The binder covers a patch of helices and loops where aromatic and charged side chains lie close together. This surface belongs to a threonyl/alanyl tRNA synthetase SAD domain-containing protein from Odoribacteraceae, and the binder is a nanobody of 121 residues.

Target sequence: MEQEIQLNAHNKQEYPPMHTAEHLLNSQMVKYFHCERSFSAHIEKKKSKCDYHFKTAPAAEDIAMVEQAVNDIIQQNINVEEIFYPIEQVPASINLTRLPEPGIKTIRVIRIGDYDQCACIGQHVTNTAEIGTFRVISFDFNDGVLRIRFKLQTEEQKNKRE

Starting nanobody: EVQLVESGGGVVQPGGSLRLSCAASGFTFSRKVMYWYRQAAGIERELIASIGLGGNPKYVDSVKGRFTISRDNSENTMYLQMNSLRAEDTGLYYCAADRPPKLPTPENLYWGQGTLVTVSS

Predicted starting complex, target first:
């Protein structure tokens, strides 16, 4: 049945593999550059982009290292956990300033092993094996904003790229 | 071979200052997140500061405003400027380097031997 595989194609919450890849990208960007998580993202099925506040343009080799780090995490086949905290029990490390609604009493946190955890209302895969291969398409830096464009590849697509 | 060599420790009065250095070799320094840890007697090592590839620092609350981490990629050296030292800052100070793709937990880092800082009157 097509309904089981045809979510709203243009809604970023309709393609969980890409949304989970975005979390991993953010975690590794924060780890390596000590930047904040992306302040703007457009998550789509075929390709996506994330925007970061940066002081200077990163080297291409540093972006390639982040790409590899994301793929190394994916290949660990980590269960993606959904945890609900009462707001007074949320770990201090979780940023709550971007919550969609005031007065929320329960916070949904998505945790990917020890690599990432953040408050999130979107859909995710249940295991990182479902993501496929993460590929950076391009990046550019303009006026303090780094934009990274990326896509996912299935194992079938990966085998044909030789 | 990866090597991290700390220097600059010593004995200092409360309120004083010290500057620690960590000379690194055996890896591409500019591509590693670098860390300062400290260990007081009878306590586990604690992360106190880290510095990212672009030079952005992070600090634990107990040292914010008093300590400044920096790096000089041309000299393969990381620094920790410690000001307004207190008796509670006494301990063995370790330089550590990231070891990707591993998590940056203490067992996964590259470590130096440590340099002793004693704050006493």
């Amino acid at each position: 049945m097509e309904q089981e595989i045809q979510l709203n194609a243009h809604n970023k919450q309709e393609y969980p593999p890409m949304h989970t890849a975005e979390h991993l990208l953010n975690s590794q960007m924060v780890k390596y550059f000590h930047c904040e998580r992306s302040f703007s993202a457009h998550i789509e099925k075929k390709k996506s982009k994330c925007d970061y506040h940066f002081k200077t343009a990163p080297a291409a080799e540093d972006i390639a290292m982040v790409e590899q780090a994301v793929n190394d995490i994916i290949q660990q086949n980590i269960n993606v956990e959904e945890i609900f905290y009462p707001i007074e029990q949320v770990p201090a490390s979780i940023n709550l300033t971007r919550l969609p609604e005031p007065g929320i009493k329960t916070i949904r946190v998505i945790r990917i092993g020890d690599y990432d955890q953040c408050a999130c209302i979107g859909q995710h895969v249940t295991n990182t094996a479902e993501i496929g291969t993460f590929r950076v398409i391009s990046f550019d830096f303009n006026d303090g904003v780094l934009r990274i464009r990326f896509k996912l590849q299935t194992e079938e697509q990966k085998n044909k790229r030789e | 071979e990866v090597q991290l060599v700390e220097s600059g420790g010593g004995v200092v009065q409360p309120g004083g200052s010290l500057r620690l250095s960590c000379a690194a070799s055996g890896f591409t320094f500019s591509r590693k997140v670098m860390y300062w840890y400290r260990q007081a007697a009878g306590i586990e090592r604690e992360l106190i500061a880290s510095i990212g590839l672009g030079g952005n620092p992070k600090y634990v609350d107990s040292v914010k405003g008093r300590f400044t981490i920096s790096r000089d990629n041309s000299e393969n050296t990381m620094y920790l400027q410690m000001n307004s030292l207190r008796a509670e800052d006494t301990g063995l100070y370790y330089c550590a380097a990231d070891r990707p793709p591993k998590l940056p937990t203490p067992e996964n880092l590259y470590w130096g031997q440590g340099t002793l800082v004693t704050v006493s009157s």

All structures and binding outcomes here are computational estimates, and none has been measured. Residues are numbered sequentially along each chain, not by an antibody scheme. Substitutions are always in the binder, whose binding loops are CDR1, CDR2 and CDR3. Each variant is made from and compared with the running best, initially the starting nanobody.

Problem: Do V33K and L103N together push affinity up or down?

Solution: Far down, by prediction, so neither is kept. Binder Val33 in CDR1 rests against target Tyr32, and binder Leu103 in CDR3 against target Asp114 and Tyr115. The variant has no reliable modelled placement. Trading two hydrophobic side chains for polar ones may spoil that packing, though either could be responsible.

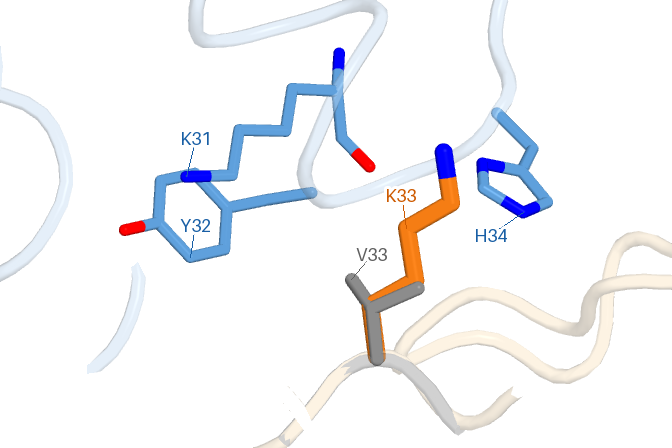
V33K overlaid on the earlier pose near target Lys31, Tyr32 and His34, with the old side chain gray, the new one orange and target residues blue. Throughout, dashed lines are the polar contacts of just the one model drawn; the text follows the consensus of the predictions, so the two can differ.

Problem: Would G52N with K58S change how the nanobody binds?

Solution: Yes, it is predicted to bind far more weakly, and the pair is dropped. In CDR2, the backbone of Gly52 hydrogen-bonds to target His34, while binder Lys58 lies against the same histidine. Both substitutions alter its surroundings, which may explain why no convincing complex emerges.

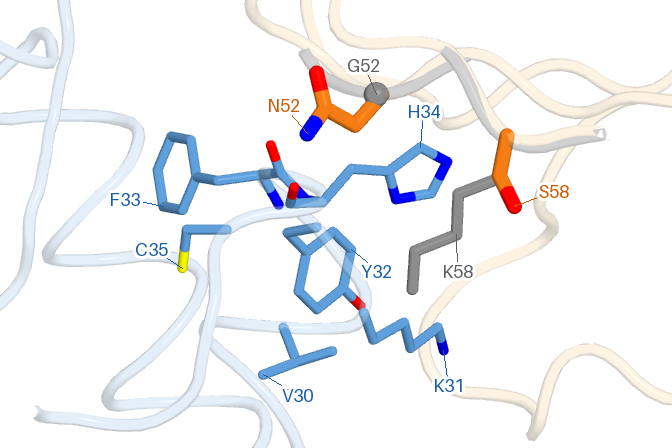
G52N and K58S overlaid on the earlier pose, near target Tyr32, Phe33 and His34.

Problem: How do I51Y and G52H alter recognition of the target?

Solution: Predicted recognition worsens sharply, and the running best stands. Binder Ile51 only grazes target His34, whereas binder Gly52 bonds to it. With rings at both positions, the nanobody cannot be placed with confidence, possibly because CDR2 becomes crowded.

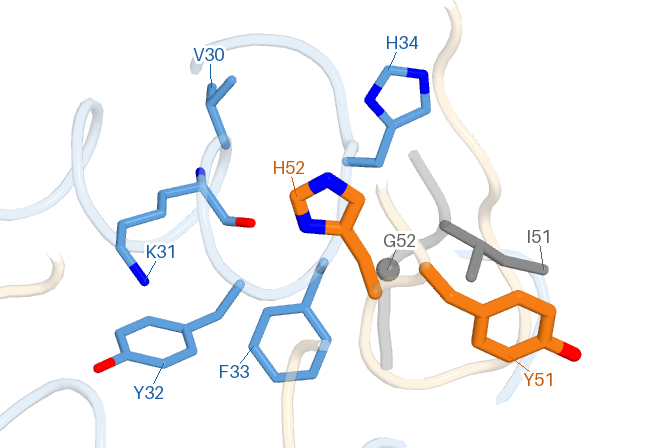
I51Y and G52H near target Tyr32, Phe33 and His34.

Problem: Is the P101L variant a better binder than the running best?

Solution: No, they are predicted to be on par, so proline stays. Pro101 in CDR3 brushes target Asp72 and Tyr115, and leucine makes fuller contact with Asp72. A hydrocarbon side chain probably gains little by leaning on a charged residue.

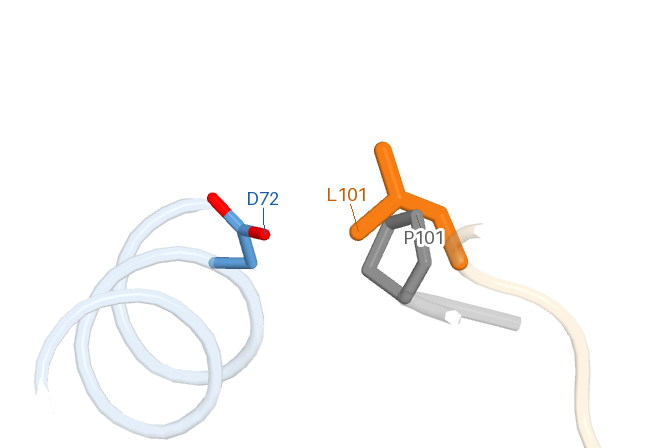
P101L beside target Asp72.

Problem: Does R31N with G52S make the nanobody bind better?

Solution: No, computed binding is far worse, and both are discarded. Arg31 in CDR1 lies against target Glu61, and binder Gly52 bonds to target His34. The variant finds no dependable position. Asparagine may lack the reach, or even serine may be too large at position 52.

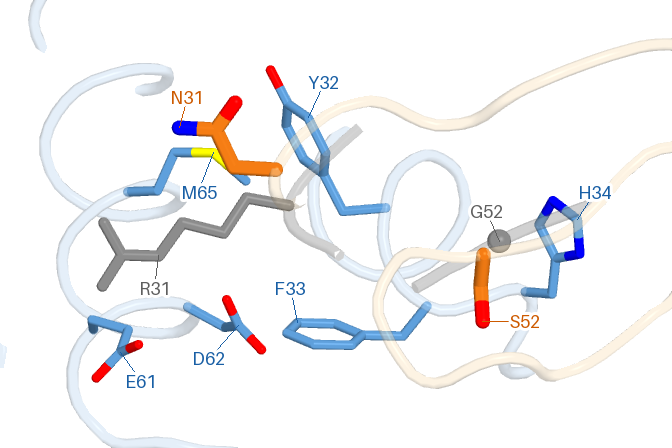
R31N and G52S with target Tyr32, His34, Glu61 and Asp62.

Problem: Which way do L53P and L103G move affinity?

Solution: Steeply down in the prediction, so both leucines remain. Leu53 in CDR2 nestles against target Tyr32, Phe33 and Asp62 and shares a backbone hydrogen bond with Tyr32. Proline has no backbone NH and restricts the loop, while glycine at 103 removes the side chain that meets target Asp114 and Tyr115. Either could explain the absence of a trustworthy complex.

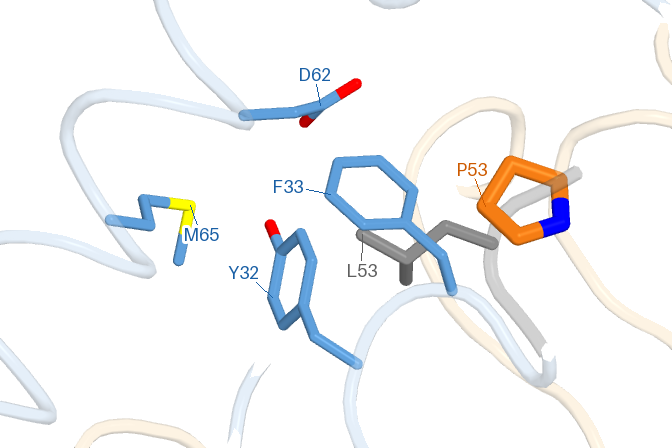
L53P with target Tyr32, Phe33, Asp62 and Met65.

Problem: Would D98S bind any differently from the running best?

Solution: Yes, far more weakly as modelled, and it is set aside. Asp98 in CDR3 forms a salt bridge with target Lys31. Serine offers no negative charge, and the variant has no well-defined placement, suggesting that this charge pair anchors the loop.

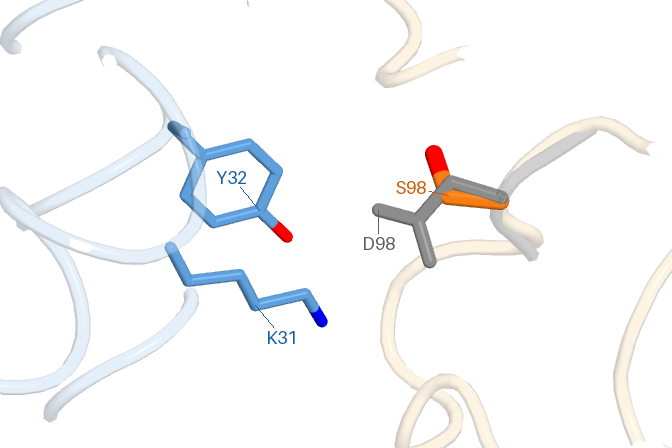
D98S overlaid on the earlier pose, beside target Lys31 and Tyr32.

Problem: What does G52T do to recognition?

Solution: Predicted recognition deteriorates greatly, so glycine stays. This variant isolates binder position 52, and that change alone leaves the complex uncertain. Glycine probably lets the backbone approach target His34, either by leaving room or by taking a shape that branched threonine resists.

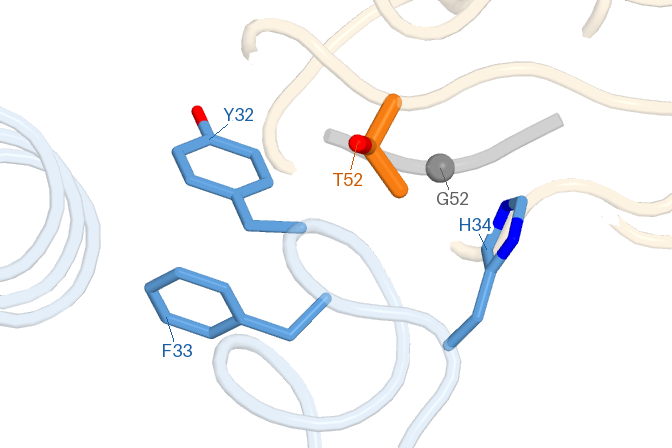
G52T near target Tyr32, Phe33 and His34.

Problem: Is the R31K variant a better binder than the running best?

Solution: Yes, it is predicted to be better, and it becomes the running best. Binder Arg31 touches target Glu61, whereas the lysine lies against target Asp62 and Met65 and forms a salt bridge with Asp62. The charge is unchanged, so the gain plausibly comes from a slimmer side chain fitting better beside Asp62 on this helix.

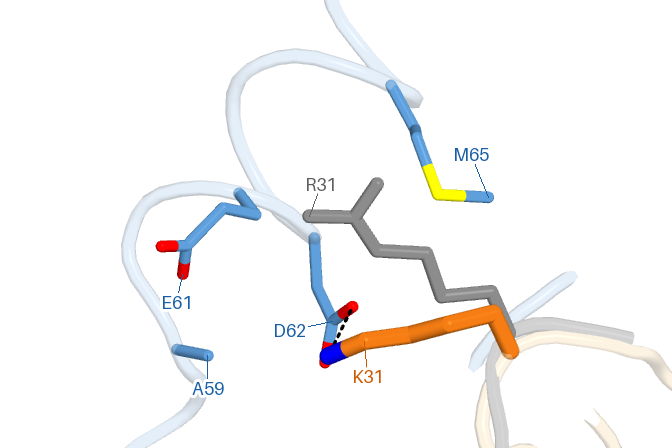
R31K with target Glu61, Asp62 and Met65.

Problem: Does K31R with G52W improve binding?

Solution: No, modelled binding is far worse, and neither is kept. The reversal removes the binder lysine that pairs with target Asp62. Tryptophan brings a large ring to position 52, where glycine now lightly touches target Tyr32 and His34. No credible complex results, and since the starting design docks with Arg31, tryptophan is the likelier cause.

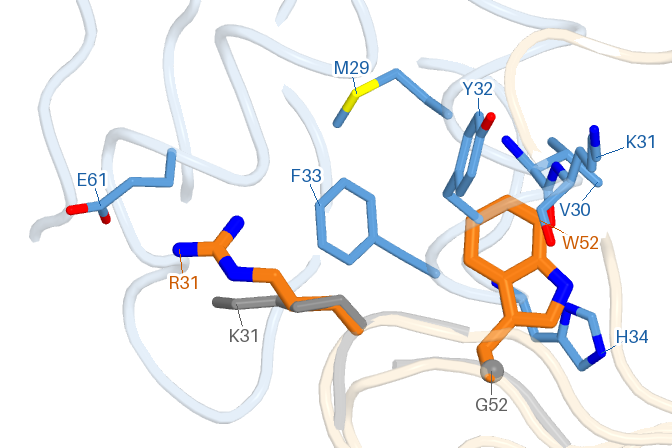
K31R and G52W overlaid on the earlier pose, near target Tyr32, His34 and Glu61.

Problem: Does D98G send affinity up or down?

Solution: Predicted affinity falls a long way, and aspartate is retained. Glycine, like serine, cannot make the salt bridge from binder position 98 to target Lys31, and again the placement is unreliable. Together, the two variants point to a need for the acidic group.

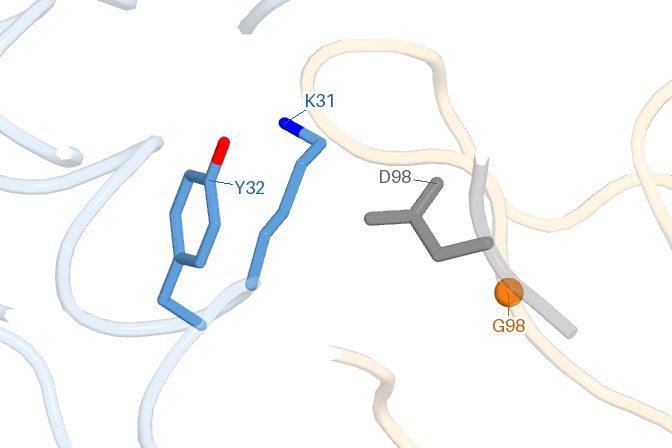
D98G beside target Lys31 and Tyr32.

Problem: Would I51L with P104H make any difference to binding?

Solution: Yes, it is expected to be much weaker, so the running best holds. Leucine at binder position 51 skims target His34 just as isoleucine does. Pro104 in CDR3 has only a glancing contact with target Lys31, and histidine makes no consistent contact. These small differences do not explain so large a loss.

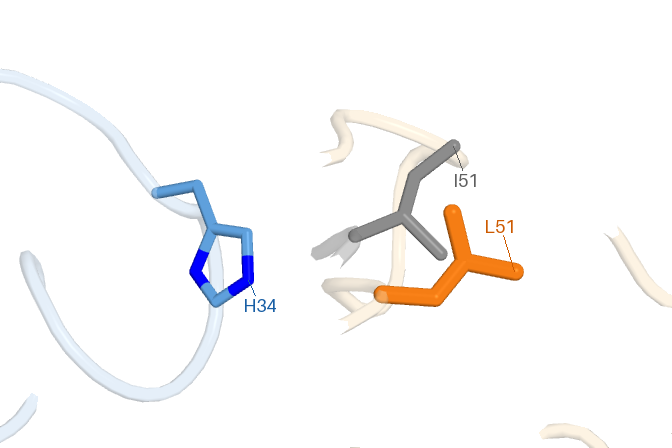
I51L beside target His34.

Problem: How do I51S and G52L change the way the nanobody recognises the target?

Solution: Computed recognition is far poorer, and both are left behind. Binder Ile51 and Gly52 sit lightly against target His34, with the glycine also brushing target Tyr32. The variant cannot be docked convincingly. Leucine may crowd this close approach, in keeping with the other replacements of Gly52, although serine at 51 could also contribute.

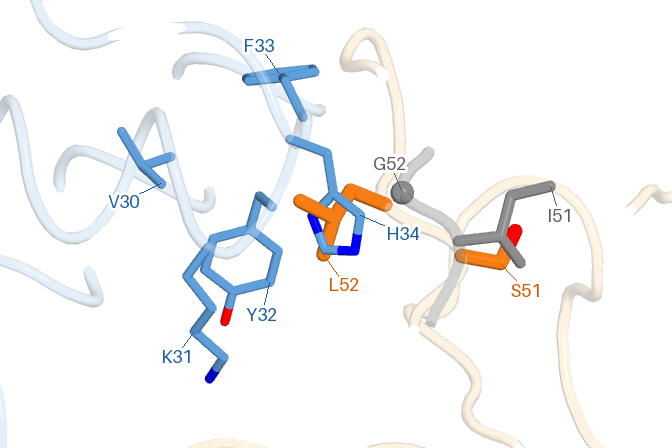
I51S and G52L overlaid on the earlier pose, near target Tyr32, Phe33 and His34.

Problem: Is the variant with G54L and P100G a better binder than the running best?

Solution: Yes, it is predicted to be the better binder, and both substitutions join R31K in the running best. Gly54 in CDR2 has no lasting contact, but leucine reaches target Phe33, Phe54 and Pro58, a nonpolar cluster well suited to it. In CDR3, Pro100 only brushes target Tyr32, whereas glycine hydrogen-bonds through its backbone to target Lys31.

The backbones of binder Pro101 and Lys102 also gain bonds to that lysine, and Pro101 settles against target Ala69. Hydrophobic burial and a more adaptable CDR3 may both contribute, but their shares cannot be separated.

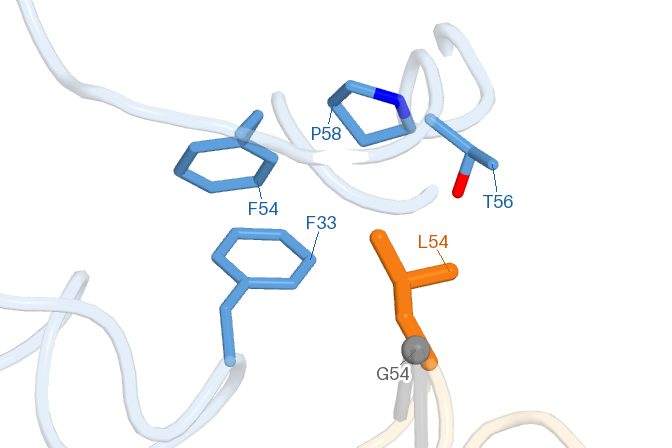
G54L with target Phe33, Phe54, Thr56 and Pro58.

Problem: Does L54V with P57I make the nanobody bind better?

Solution: No, predicted binding is far worse, and neither is kept. Where binder Leu54 fits against target Phe33, Phe54 and Pro58, the shorter valine merely grazes Phe33 and Thr56. Isoleucine at binder position 57 loses the faint contact that proline has with target His34.

Elsewhere in CDR2, Ser50 gains packing against target His34, but Gly52 and Leu53 lose their backbone hydrogen bonds, and Leu53 parts from target Asp62. Valine may lack the reach, or removing the proline may unsettle the loop.

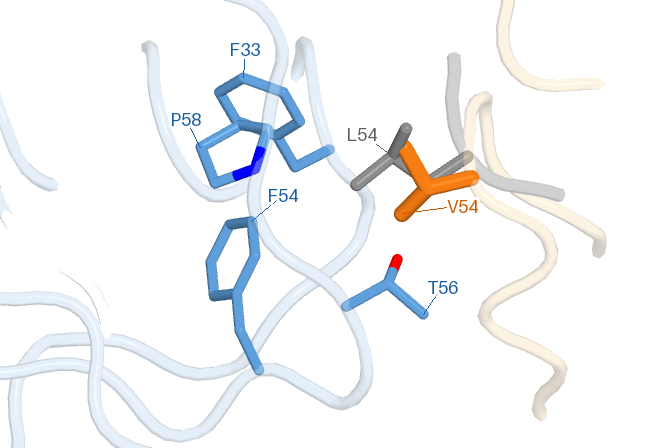
L54V with target Phe33, Phe54, Thr56 and Pro58.

Problem: Do V33M and S50G raise or lower affinity?

Solution: They lower modelled affinity greatly, so the running best is unchanged. Binder Val33 rests on target Tyr32, and methionine extends to target Lys31 and His34 as well. In CDR2, glycine removes the Ser50 hydroxyl that hydrogen-bonds to His34.

Binder Asn56 gains a backbone bond to that histidine, but Gly52 loses its own. Binder Lys31 also loses contact with target Met65, and binder Leu53 with target Asp62. The bulkier methionine, the missing hydroxyl or both may shift the fit.

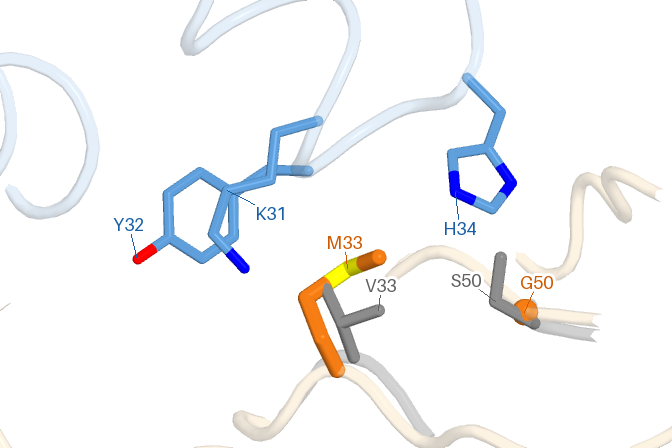
V33M and S50G with target Lys31, Tyr32 and His34.

Problem: Would K31L with K102G bind any differently from the running best?

Solution: Yes, it is predicted to bind more strongly, and both substitutions are kept. Binder Lys31 forms a salt bridge with target Asp62 and touches target Met65, whereas leucine lies against target Glu61 and Asp62. In CDR3, glycine gives up the contact between Lys102 and target Tyr115 but keeps the backbone bond to target Lys31.

The salt bridge to Asp62 therefore appears dispensable. A snugger fit at position 31 or a freer CDR3 might help, but the contacts do not clearly explain the gain, and neither substitution is tested alone.

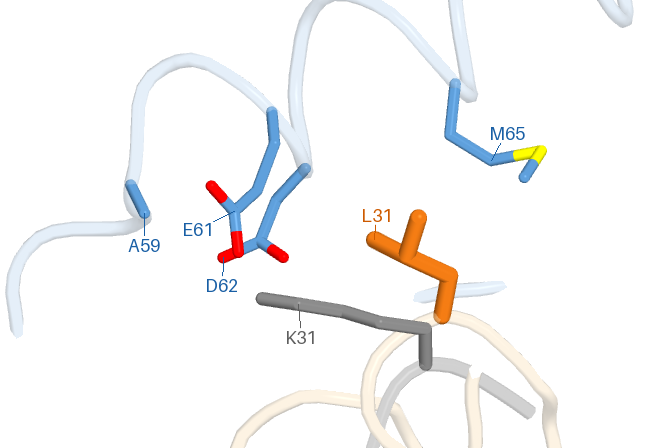
K31L with target Glu61, Asp62 and Met65.

The best design overall carries R31L, G54L, P100G and K102G relative to the starting nanobody. It is predicted to bind far better than the start, with a confidently modelled interface.

Final nanobody: EVQLVESGGGVVQPGGSLRLSCAASGFTFSLKVMYWYRQAAGIERELIASIGLLGNPKYVDSVKGRFTISRDNSENTMYLQMNSLRAEDTGLYYCAADRGPGLPTPENLYWGQGTLVTVSS

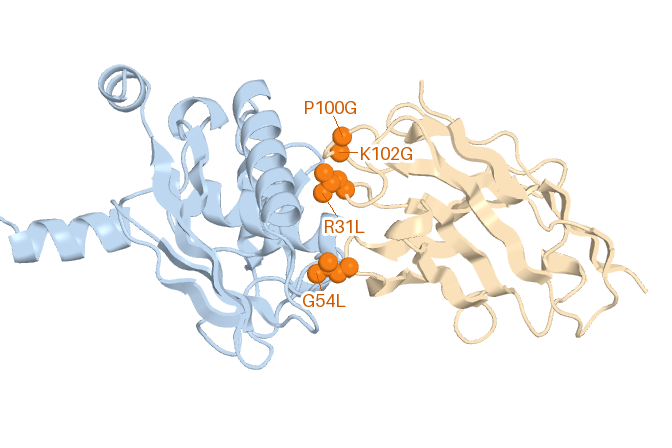
The whole final complex, with the target pale blue, the binder pale orange and the side chains that differ from the start as orange spheres.

The predictions favor a binder that grips the target stretch from Lys31 to His34 with both CDR2 and CDR3. In CDR2, this means glycine at 52 for a close backbone approach, with Ser50 and Lys58 beside target His34 and Asn56 bonding to the backbone of target Phe33. Leucines at binder positions 53 and 54 supply hydrophobic side chains long enough to cover the neighbouring aromatic rings.

In CDR3, the favored design meets target Lys31 with an acidic side chain at 98 and backbone hydrogen bonds from positions 100 to 102, where glycines flank a proline resting on target Ala69, Ile73 and Tyr115. In CDR1, it keeps a compact nonpolar valine at 33, while position 31 accepts lysine or leucine beside target Asp62.

Above all, the predictions argue against adding a side chain at binder position 52 or removing the charge at 98. Proline at 53, a shorter side chain at 54, a longer one at 33, and the loss of Ser50 or Leu103 also look worth avoiding, though that evidence comes only from paired substitutions.